Substitutions in a minibinder against MjaVIP

The binder covers a mostly helical surface near the N terminus of MjaVIP, a putative type II restriction enzyme from Methanocaldococcus jannaschii. Phenylalanines, isoleucines and leucines lie there among acidic and basic side chains, and the 83-residue minibinder meets them with its first two helices. Every structure and outcome here comes from computing and evaluating modelled interfaces, not from measurement.

Target sequence: MLHFGGFIMEINHISKILEKEREEYIRNKVEEYLKQGFSKDDAVNKANQSWRTYIGHRIQDVIYNLLKKFLKDSGLKVTTDKALNNRNLPEELDKVKRLIAINYGEYLFLPDADVIVYKVENNDIKIIAIISVKNSFRERRFETTYWKLKLKESPVTSHIKVFLATPDKDNEISYKCPNGKPKKMRIILEYELDGIYFLKEDFEETEKAKHFGKIVEDIIEISKKL

Starting binder: SDLEEYAEMFIEFAEYLIRLAEELLEEGRPEFAIEWLKMAVRFLQMALELARKNNLDELAERIEKLIERAKELIERAEKIKES

The predicted pose of the binder on its target:
């Protein structure tokens, strides 16, 4: 594999590119909100909230397209929670949606799964992994671990790997405490999830904490075992 | 064959990045389009190296044309940025 290291290094640049967009995006949004009559403080807060939504969708789209292109020749298909929420689902996607749904008595809910990887064998669908994409951990810090635990409760979904993909922009899980120990959030996420894949270089690699570019090979390997 | 498959994966992702950059140029955001185009060129260069190592001359020629197109878009975006 001539450029596997080069592939990993390039993927880490995605978050750097997106961060270069931030300042101009926020400036334009603040101006827009001021024109709507919001105070400066409110306009800044709304612009930052708007940026968090924008960057989340952008990272998710890039990850989706990356996985779709790089998993295709391995017989793996990729979809998104957005696609599964459409009213007129093709039969295949309707089956995917049902296979990942969590049962709460009379109600079925989808886990927070930004990107879903599955395969089709003899008209049967097998869900391989779900990937949650988080730019930061200001809110809903452990939502991904909750969904992993819920999926583990059923023998139908217990095989599904749950991954977190993150640039960790604010260094909330990639950096250590001043005493040199991992932060509590990092410890819990790494213990409970099947993997954390960083869209940055500056973190300690472990068996479960890896550069995002390694996710393709890991998913392919997992799929062969199922 | 496996190296050819990897080259095709790099090409397809680079083509996605080029489309993303073209959207950004239409939105009047050439600085960010340039960054995505530079990433696309690097993926295409990785694909080109794989094609050349396997003596896939037709694939290599196709990749070289894509690199030239992406570089032309970078030049165009640079001019828009400076106007």
């Amino acid at each position: 594999m001539l450029h596997f290291g080069g592939f990993i290094m390039e993927i880490n640049h995605i978050s750097k590119i997106l961060e270069k967009e931030r300042e101009e995006y926020i400036r334009n949004k603040v101006e827009e909100y001021l024109k709507q009559g919001f105070s400066k403080d409110d306009a800044v807060n709304k612009a930052n909230q708007s940026w968090r939504t924008y960057i989340g969708h952008r990272i998710q789209d890039v990850i989706y397209n990356l996985l779709k292109k790089f998993l295709k020749d391995s017989g793996l298909k990729v979809t998104t929670d957005k696609a599964l929420n459409n009213r007129n689902l093709p039969e295949e996607l309707d089956k995917v949606k049902r296979l990942i749904a969590i049962n709460y008595g009379e109600y079925l809910f989808l886990p927070d799964a930004d990107v879903i990887v599955y395969k089709v064998e003899n008209n049967d669908i097998k869900i391989i992994a779900i990937i949650s994409v988080k730019n930061s951990f200001r809110e809903r810090r452990f939502e991904t671990t909750y969904w992993k635990l819920k999926l583990k409760e059923s023998p139908v979904t217990s095989h599904i790997k749950v991954f977190l993909a993150t640039p960790d922009k604010d260094n909330e899980i990639s950096y250590k405490c001043p005493n040199g120990k991992p932060k509590k959030m990092r410890i819990i996420l790494e213990y409970e999830l099947d993997g954390i894949y960083f869209l940055k270089e500056d973190f300690e690699e472990t068996e479960k904490a890896k550069h995002f570019g390694k996710i393709v090979e890991d998913i392919i390997e997992i799929s062969k075992k199922l | 064959s496996d190296l050819e498959e990897y080259a095709e994966m790099f090409i397809e992702f680079a083509e996605y990045l080029i489309r993303l950059a073209e959207e950004l140029l239409e939105e009047g955001r050439p600085e960010f389009a340039i960054e995505w185009l530079k990433m696309a060129v690097r993926f295409l260069q990785m694909a080109l190296e794989l094609a050349r190592k396997n003596n896939l001359d037709e694939l290599a020629e196709r990749i070289e044309k894509l690199i030239e197109r992406a570089k032309e878009l970078i030049e165009r975006a640079e001019k828009i940025k400076e106007s």

Substitutions are always in the binder. Each mutant is compared with its parent, the best design up to that point.

Will the target be bound less tightly after R42->Y?

Prediction: Yes, far less tightly. In the parent, R42 on helix 2 lies against target E10 and forms a salt bridge with it. The mutant cannot be placed reliably on the target, plausibly because tyrosine has no positive charge to offer the glutamate. R42 stays.

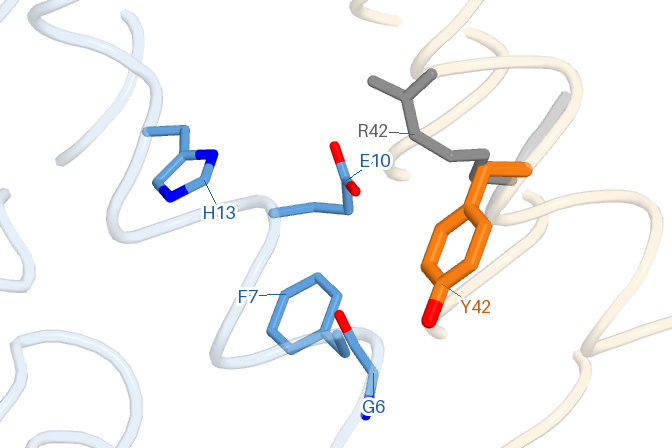
R42->Y with target G6, F7, E10 and H13, showing the old side chain in gray, the new in orange and target residues in blue. Dashes in these pictures mark polar contacts in a single prediction; the text follows the consensus of the predictions, so the two can differ.

What does F10->Y do to complex formation?

Prediction: Complex formation is strongly disfavoured. Binder F10, on helix 1, rests against target F7 and F70, whereas the mutant has no convincing docked arrangement. Tyrosine adds only a hydroxyl, which suggests that this nonpolar spot tolerates extra polarity or length poorly. The parent stands.

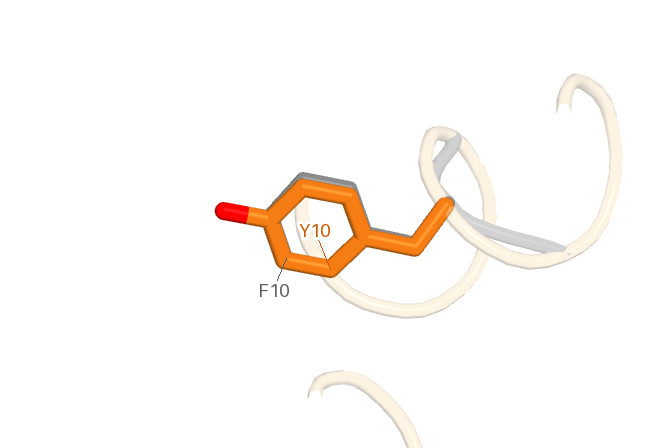
F10->Y, with the old binder overlaid on the new pose and no target residue near enough to draw.

Claim: the Y6->R + M9->Q mutant and its parent bind about equally. True or false?

Prediction: False; the mutant is modelled to bind better. On helix 1, Y6 grazes target M1, and R6 finds no lasting partner. Binder M9 lies against target F70 and D73; Q9 keeps the F70 contact and hydrogen-bonds to its backbone and to D73. These bonds could explain the gain, although the substitutions are not separated here. Both carry forward.

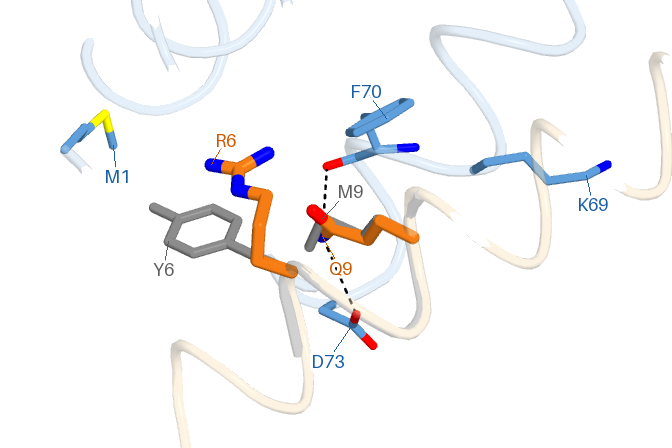
Y6->R + M9->Q with target M1, K69, F70 and D73.

Is Y16->S + L20->W + F32->K + M39->F expected to enhance or reduce affinity?

Prediction: A large reduction is expected. On the parent's helix 1, Y16 hydrogen-bonds to target D61 and touches V62 and N65, while L20 meets target R58. On helix 2, F32 covers target I17, L18 and E21, and M39 covers target E10, I14 and I17. The mutant's placement is uncertain. Lost aromatic packing or crowding by the new rings may be responsible, but no single substitution can be blamed. None is kept.

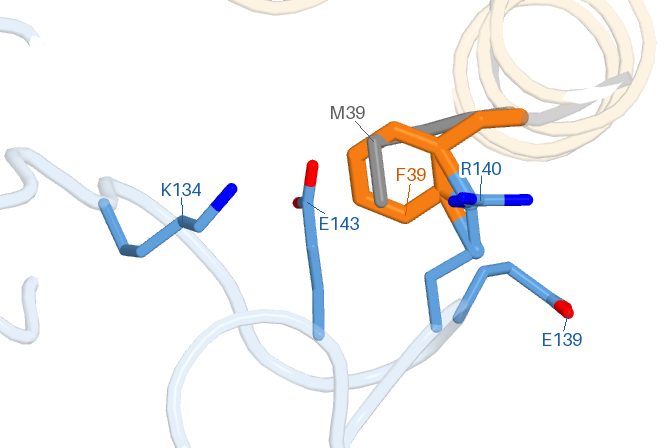
M39->F, with the old binder overlaid on the new pose beside target K134, E139, R140 and E143.

How does the F13->M + L20->Q + R29->H + L50->K mutant bind compared with the parent?

Prediction: Its computed binding is far weaker. Parent F13 sits against target N65, L66 and F70, L20 against target R58, and L50 against target L2. The binder's loop residue R29 only brushes target E21, Y25 and Y54. No trustworthy complex emerges for the mutant. Giving up a ring and two leucines probably erodes nonpolar packing, and the set is dropped.

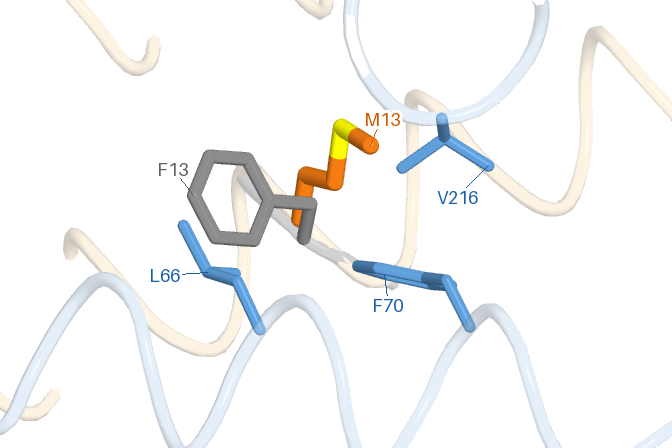
F13->M, with the old binder overlaid on the new pose beside target L66, F70 and V216.

Will the target be bound less tightly after E5->H + F10->L + E31->K + M39->L?

Prediction: No, slightly more tightly. Binder E5 and E31 sit near like charges, target D73 and E24 respectively. H5 now rests on that aspartate and K31 just reaches that glutamate, so relief of repulsion is a reasonable explanation. L10 retains contact with target F70, while L39 keeps target E10 and I17 but loses I14. Elsewhere, binder M46 gains target E10, and binder R29 nears the like-charged target R58. All four substitutions enter the parent.

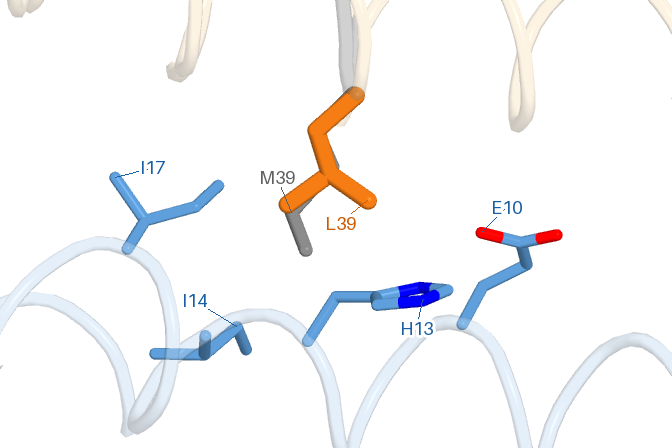
M39->L with target E10, H13, I14 and I17.

How does H5->K + K31->Y affect complex formation?

Prediction: It is slightly disfavoured. K5 touches target D73 as H5 does, but Y31 loses the faint contact with target E24, and binder M46 slips off target E10. Removing a positive charge near an acidic residue may account for the small cost. The parent is retained.

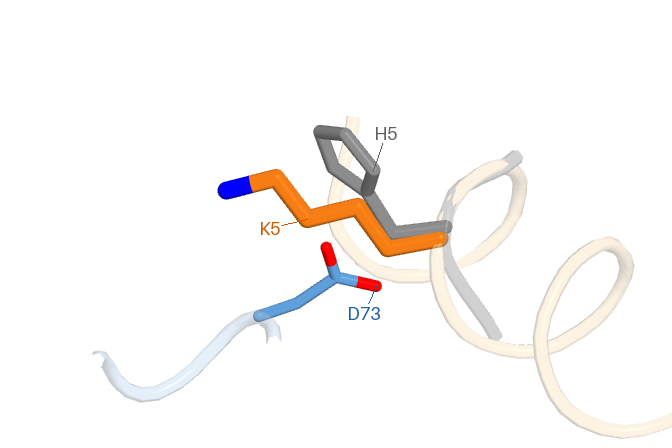
H5->K with target D73.

Claim: the H5->K + F43->Y mutant binds about as well as the parent. True or false?

Prediction: False; its modelled binding is far worse. Position 5 still meets target D73. F43, on helix 2, nestles against target F7, E10 and I11; Y43 packs against only the first two and hydrogen-bonds to the backbone of F7 and I11. Binder F32 also shifts, trading target E24 for L18, Y54 and a backbone hydrogen bond to E21. The new bonds may not repay the cost of fitting a hydroxyl among nonpolar groups. Neither substitution is kept.

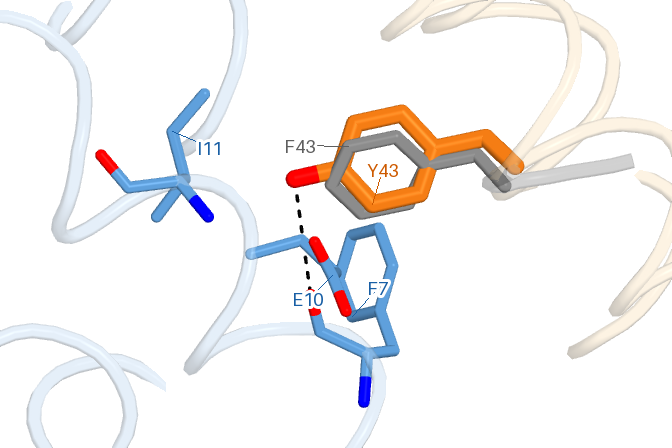
F43->Y with target F7, E10 and I11.

Is H5->K + E27->L expected to be affinity-enhancing or affinity-reducing?

Prediction: It is expected to be neither. K5 preserves the contact with target D73, and position 27 on helix 1 has no regular partner either way. Binder R29 moves away from target R58 without evident benefit, and the parent stays. Lysine at 5 thus seems harmless, pointing to the tyrosines as the likelier trouble in the previous two mutants.

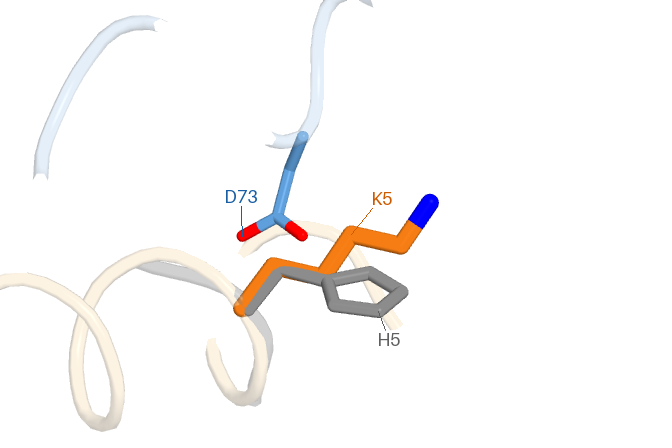
H5->K beside target D73.

How does the L24->Y + E49->Q mutant compare with the parent in binding?

Prediction: It is computed to bind slightly more tightly. L24, on helix 1, hardly reaches target E21 and R58. The longer Y24 lies against both and hydrogen-bonds to E21, although binder L20 loses its contact with target R58. On helix 2, Q49 skims target F4, where E49 has no steady partner. A hydroxyl seems to suit the polar surroundings of position 24. Both substitutions carry forward.

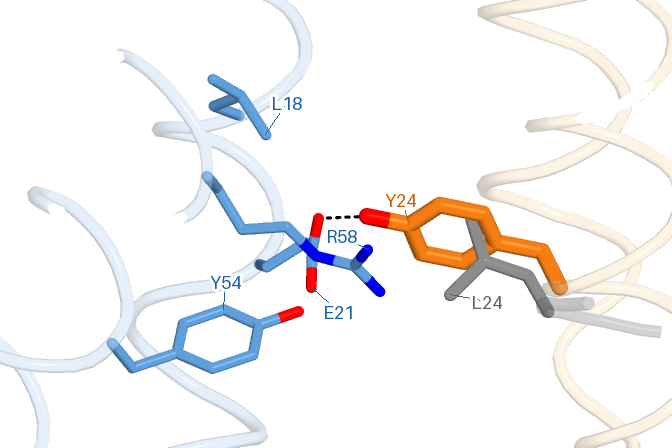
L24->Y with target L18, E21, Y54 and R58.

Will the target be held less tightly after H5->R + Y24->L + Q49->E?

Prediction: Yes, slightly less tightly. R5 makes fuller contact with target D73 than H5, and binder L20 regains target R58. However, L24 cannot hydrogen-bond to target E21, and E49 leaves target F4. Undoing the previous pair probably explains the decline, and the parent stands.

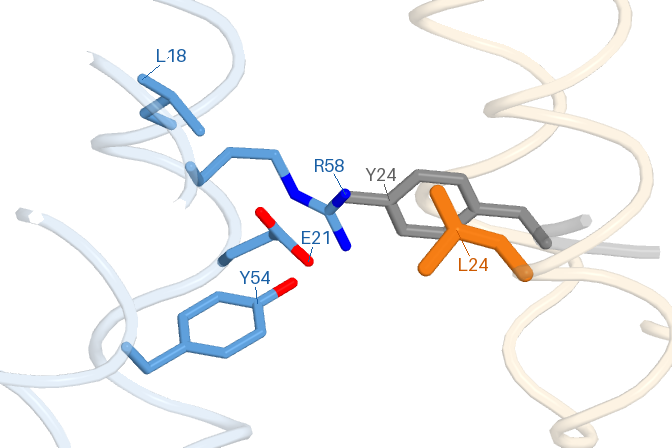
Y24->L with target L18, E21, Y54 and R58.

What is the effect of H5->Y + Y24->L + Q49->E on complex formation?

Prediction: It is disfavoured. Y5 leans on target D73, while the bond to target E21 and the touch on target F4 vanish again. Binder Y16, L20 and W36 gain target D61, R58 and V62 respectively, but binder L10 loses target F7. Only position 5 differs from the previous mutant, so tyrosine appears less suitable than arginine beside the aspartate. The set is discarded.

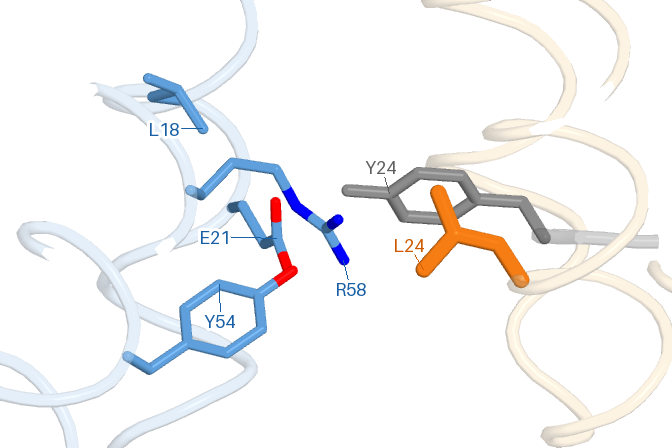
Y24->L among target L18, E21, Y54 and R58.

Claim: the H5->K + F32->I + Q49->E mutant and the parent bind about equally. True or false?

Prediction: True, about equally. K5 settles against target D73, and E49 loses the light contact with target F4. F32 spans target K20, E21 and E24, whereas the smaller I32 meets only E21. Unless the effects cancel, neither the ring at 32 nor the amide at 49 is essential, which favours Y24 as the source of the earlier gain. The parent is unchanged.

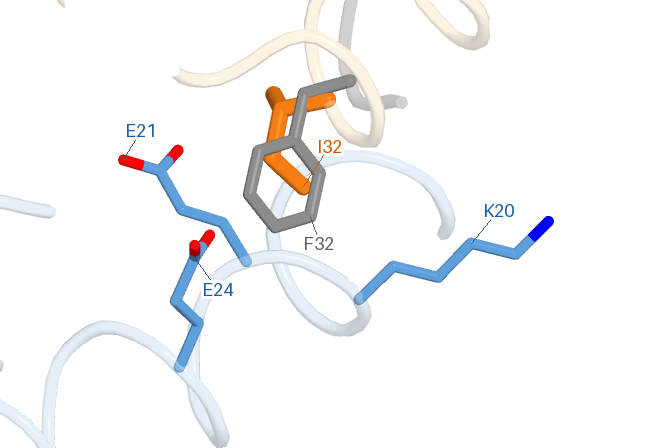
F32->I with target K20, E21 and E24.

Is R6->Y expected to raise or lower affinity?

Prediction: Neither is expected. R6 contacts target M1 in this parent, and Y6 contacts target H3 and F70 instead. Binder F43 gains target I11 and binder R19 moves away from target K69, but Q9 loses its bond to target D73 and L10 its contact with target F7. This neutral reversal suggests that Q9 drove the gain from Y6->R + M9->Q, though the background has since changed. R6 stays.

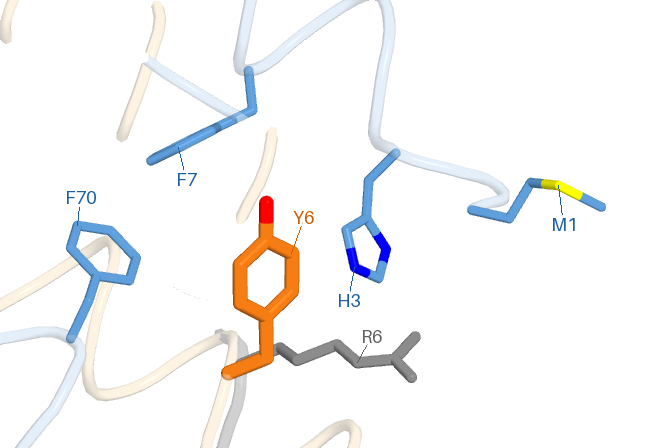
R6->Y with target M1, H3, F7 and F70.

The best design overall carries E5->H + Y6->R + M9->Q + F10->L + L24->Y + E31->K + M39->L + E49->Q. It has a confidently modelled interface and is predicted to bind far better than the start.

Final binder: SDLEHRAEQLIEFAEYLIRLAEEYLEEGRPKFAIEWLKLAVRFLQMALQLARKNNLDELAERIEKLIERAKELIERAEKIKES

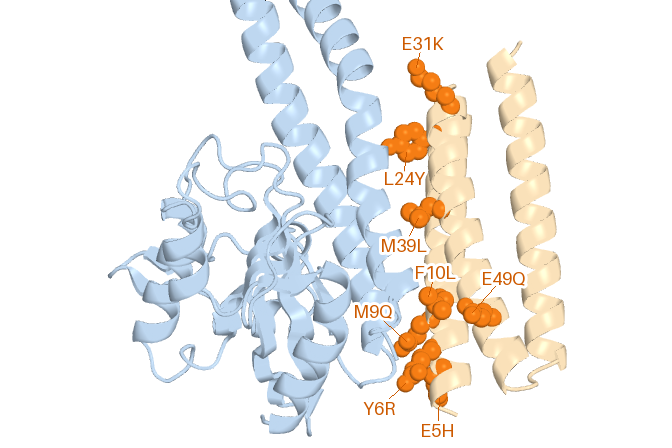
The final complex, with the target in pale blue, the binder in pale orange and side chains that differ from the start as orange spheres.

Against this target, the predictions favour a nonpolar centre: leucine or phenylalanine at binder position 10 and phenylalanine at 43, facing target F7 and its neighbours. Binder F13, Y16, W36, L39 and M46 extend the packing, though none is tested alone. Around them, the predictions favour matched polar groups: R42 for target E10, Q9 for target D73 and the F70 backbone, and Y24 for target E21. Histidine or lysine at 5 and lysine at 31 appear to suit their acidic neighbours, while positions 6, 27 and 49 seem permissive. The models argue against tyrosine at 10, 42 or 43, against replacing several packing residues with very different side chains at once, and, more tentatively, against acidic residues opposite target D73 and E24.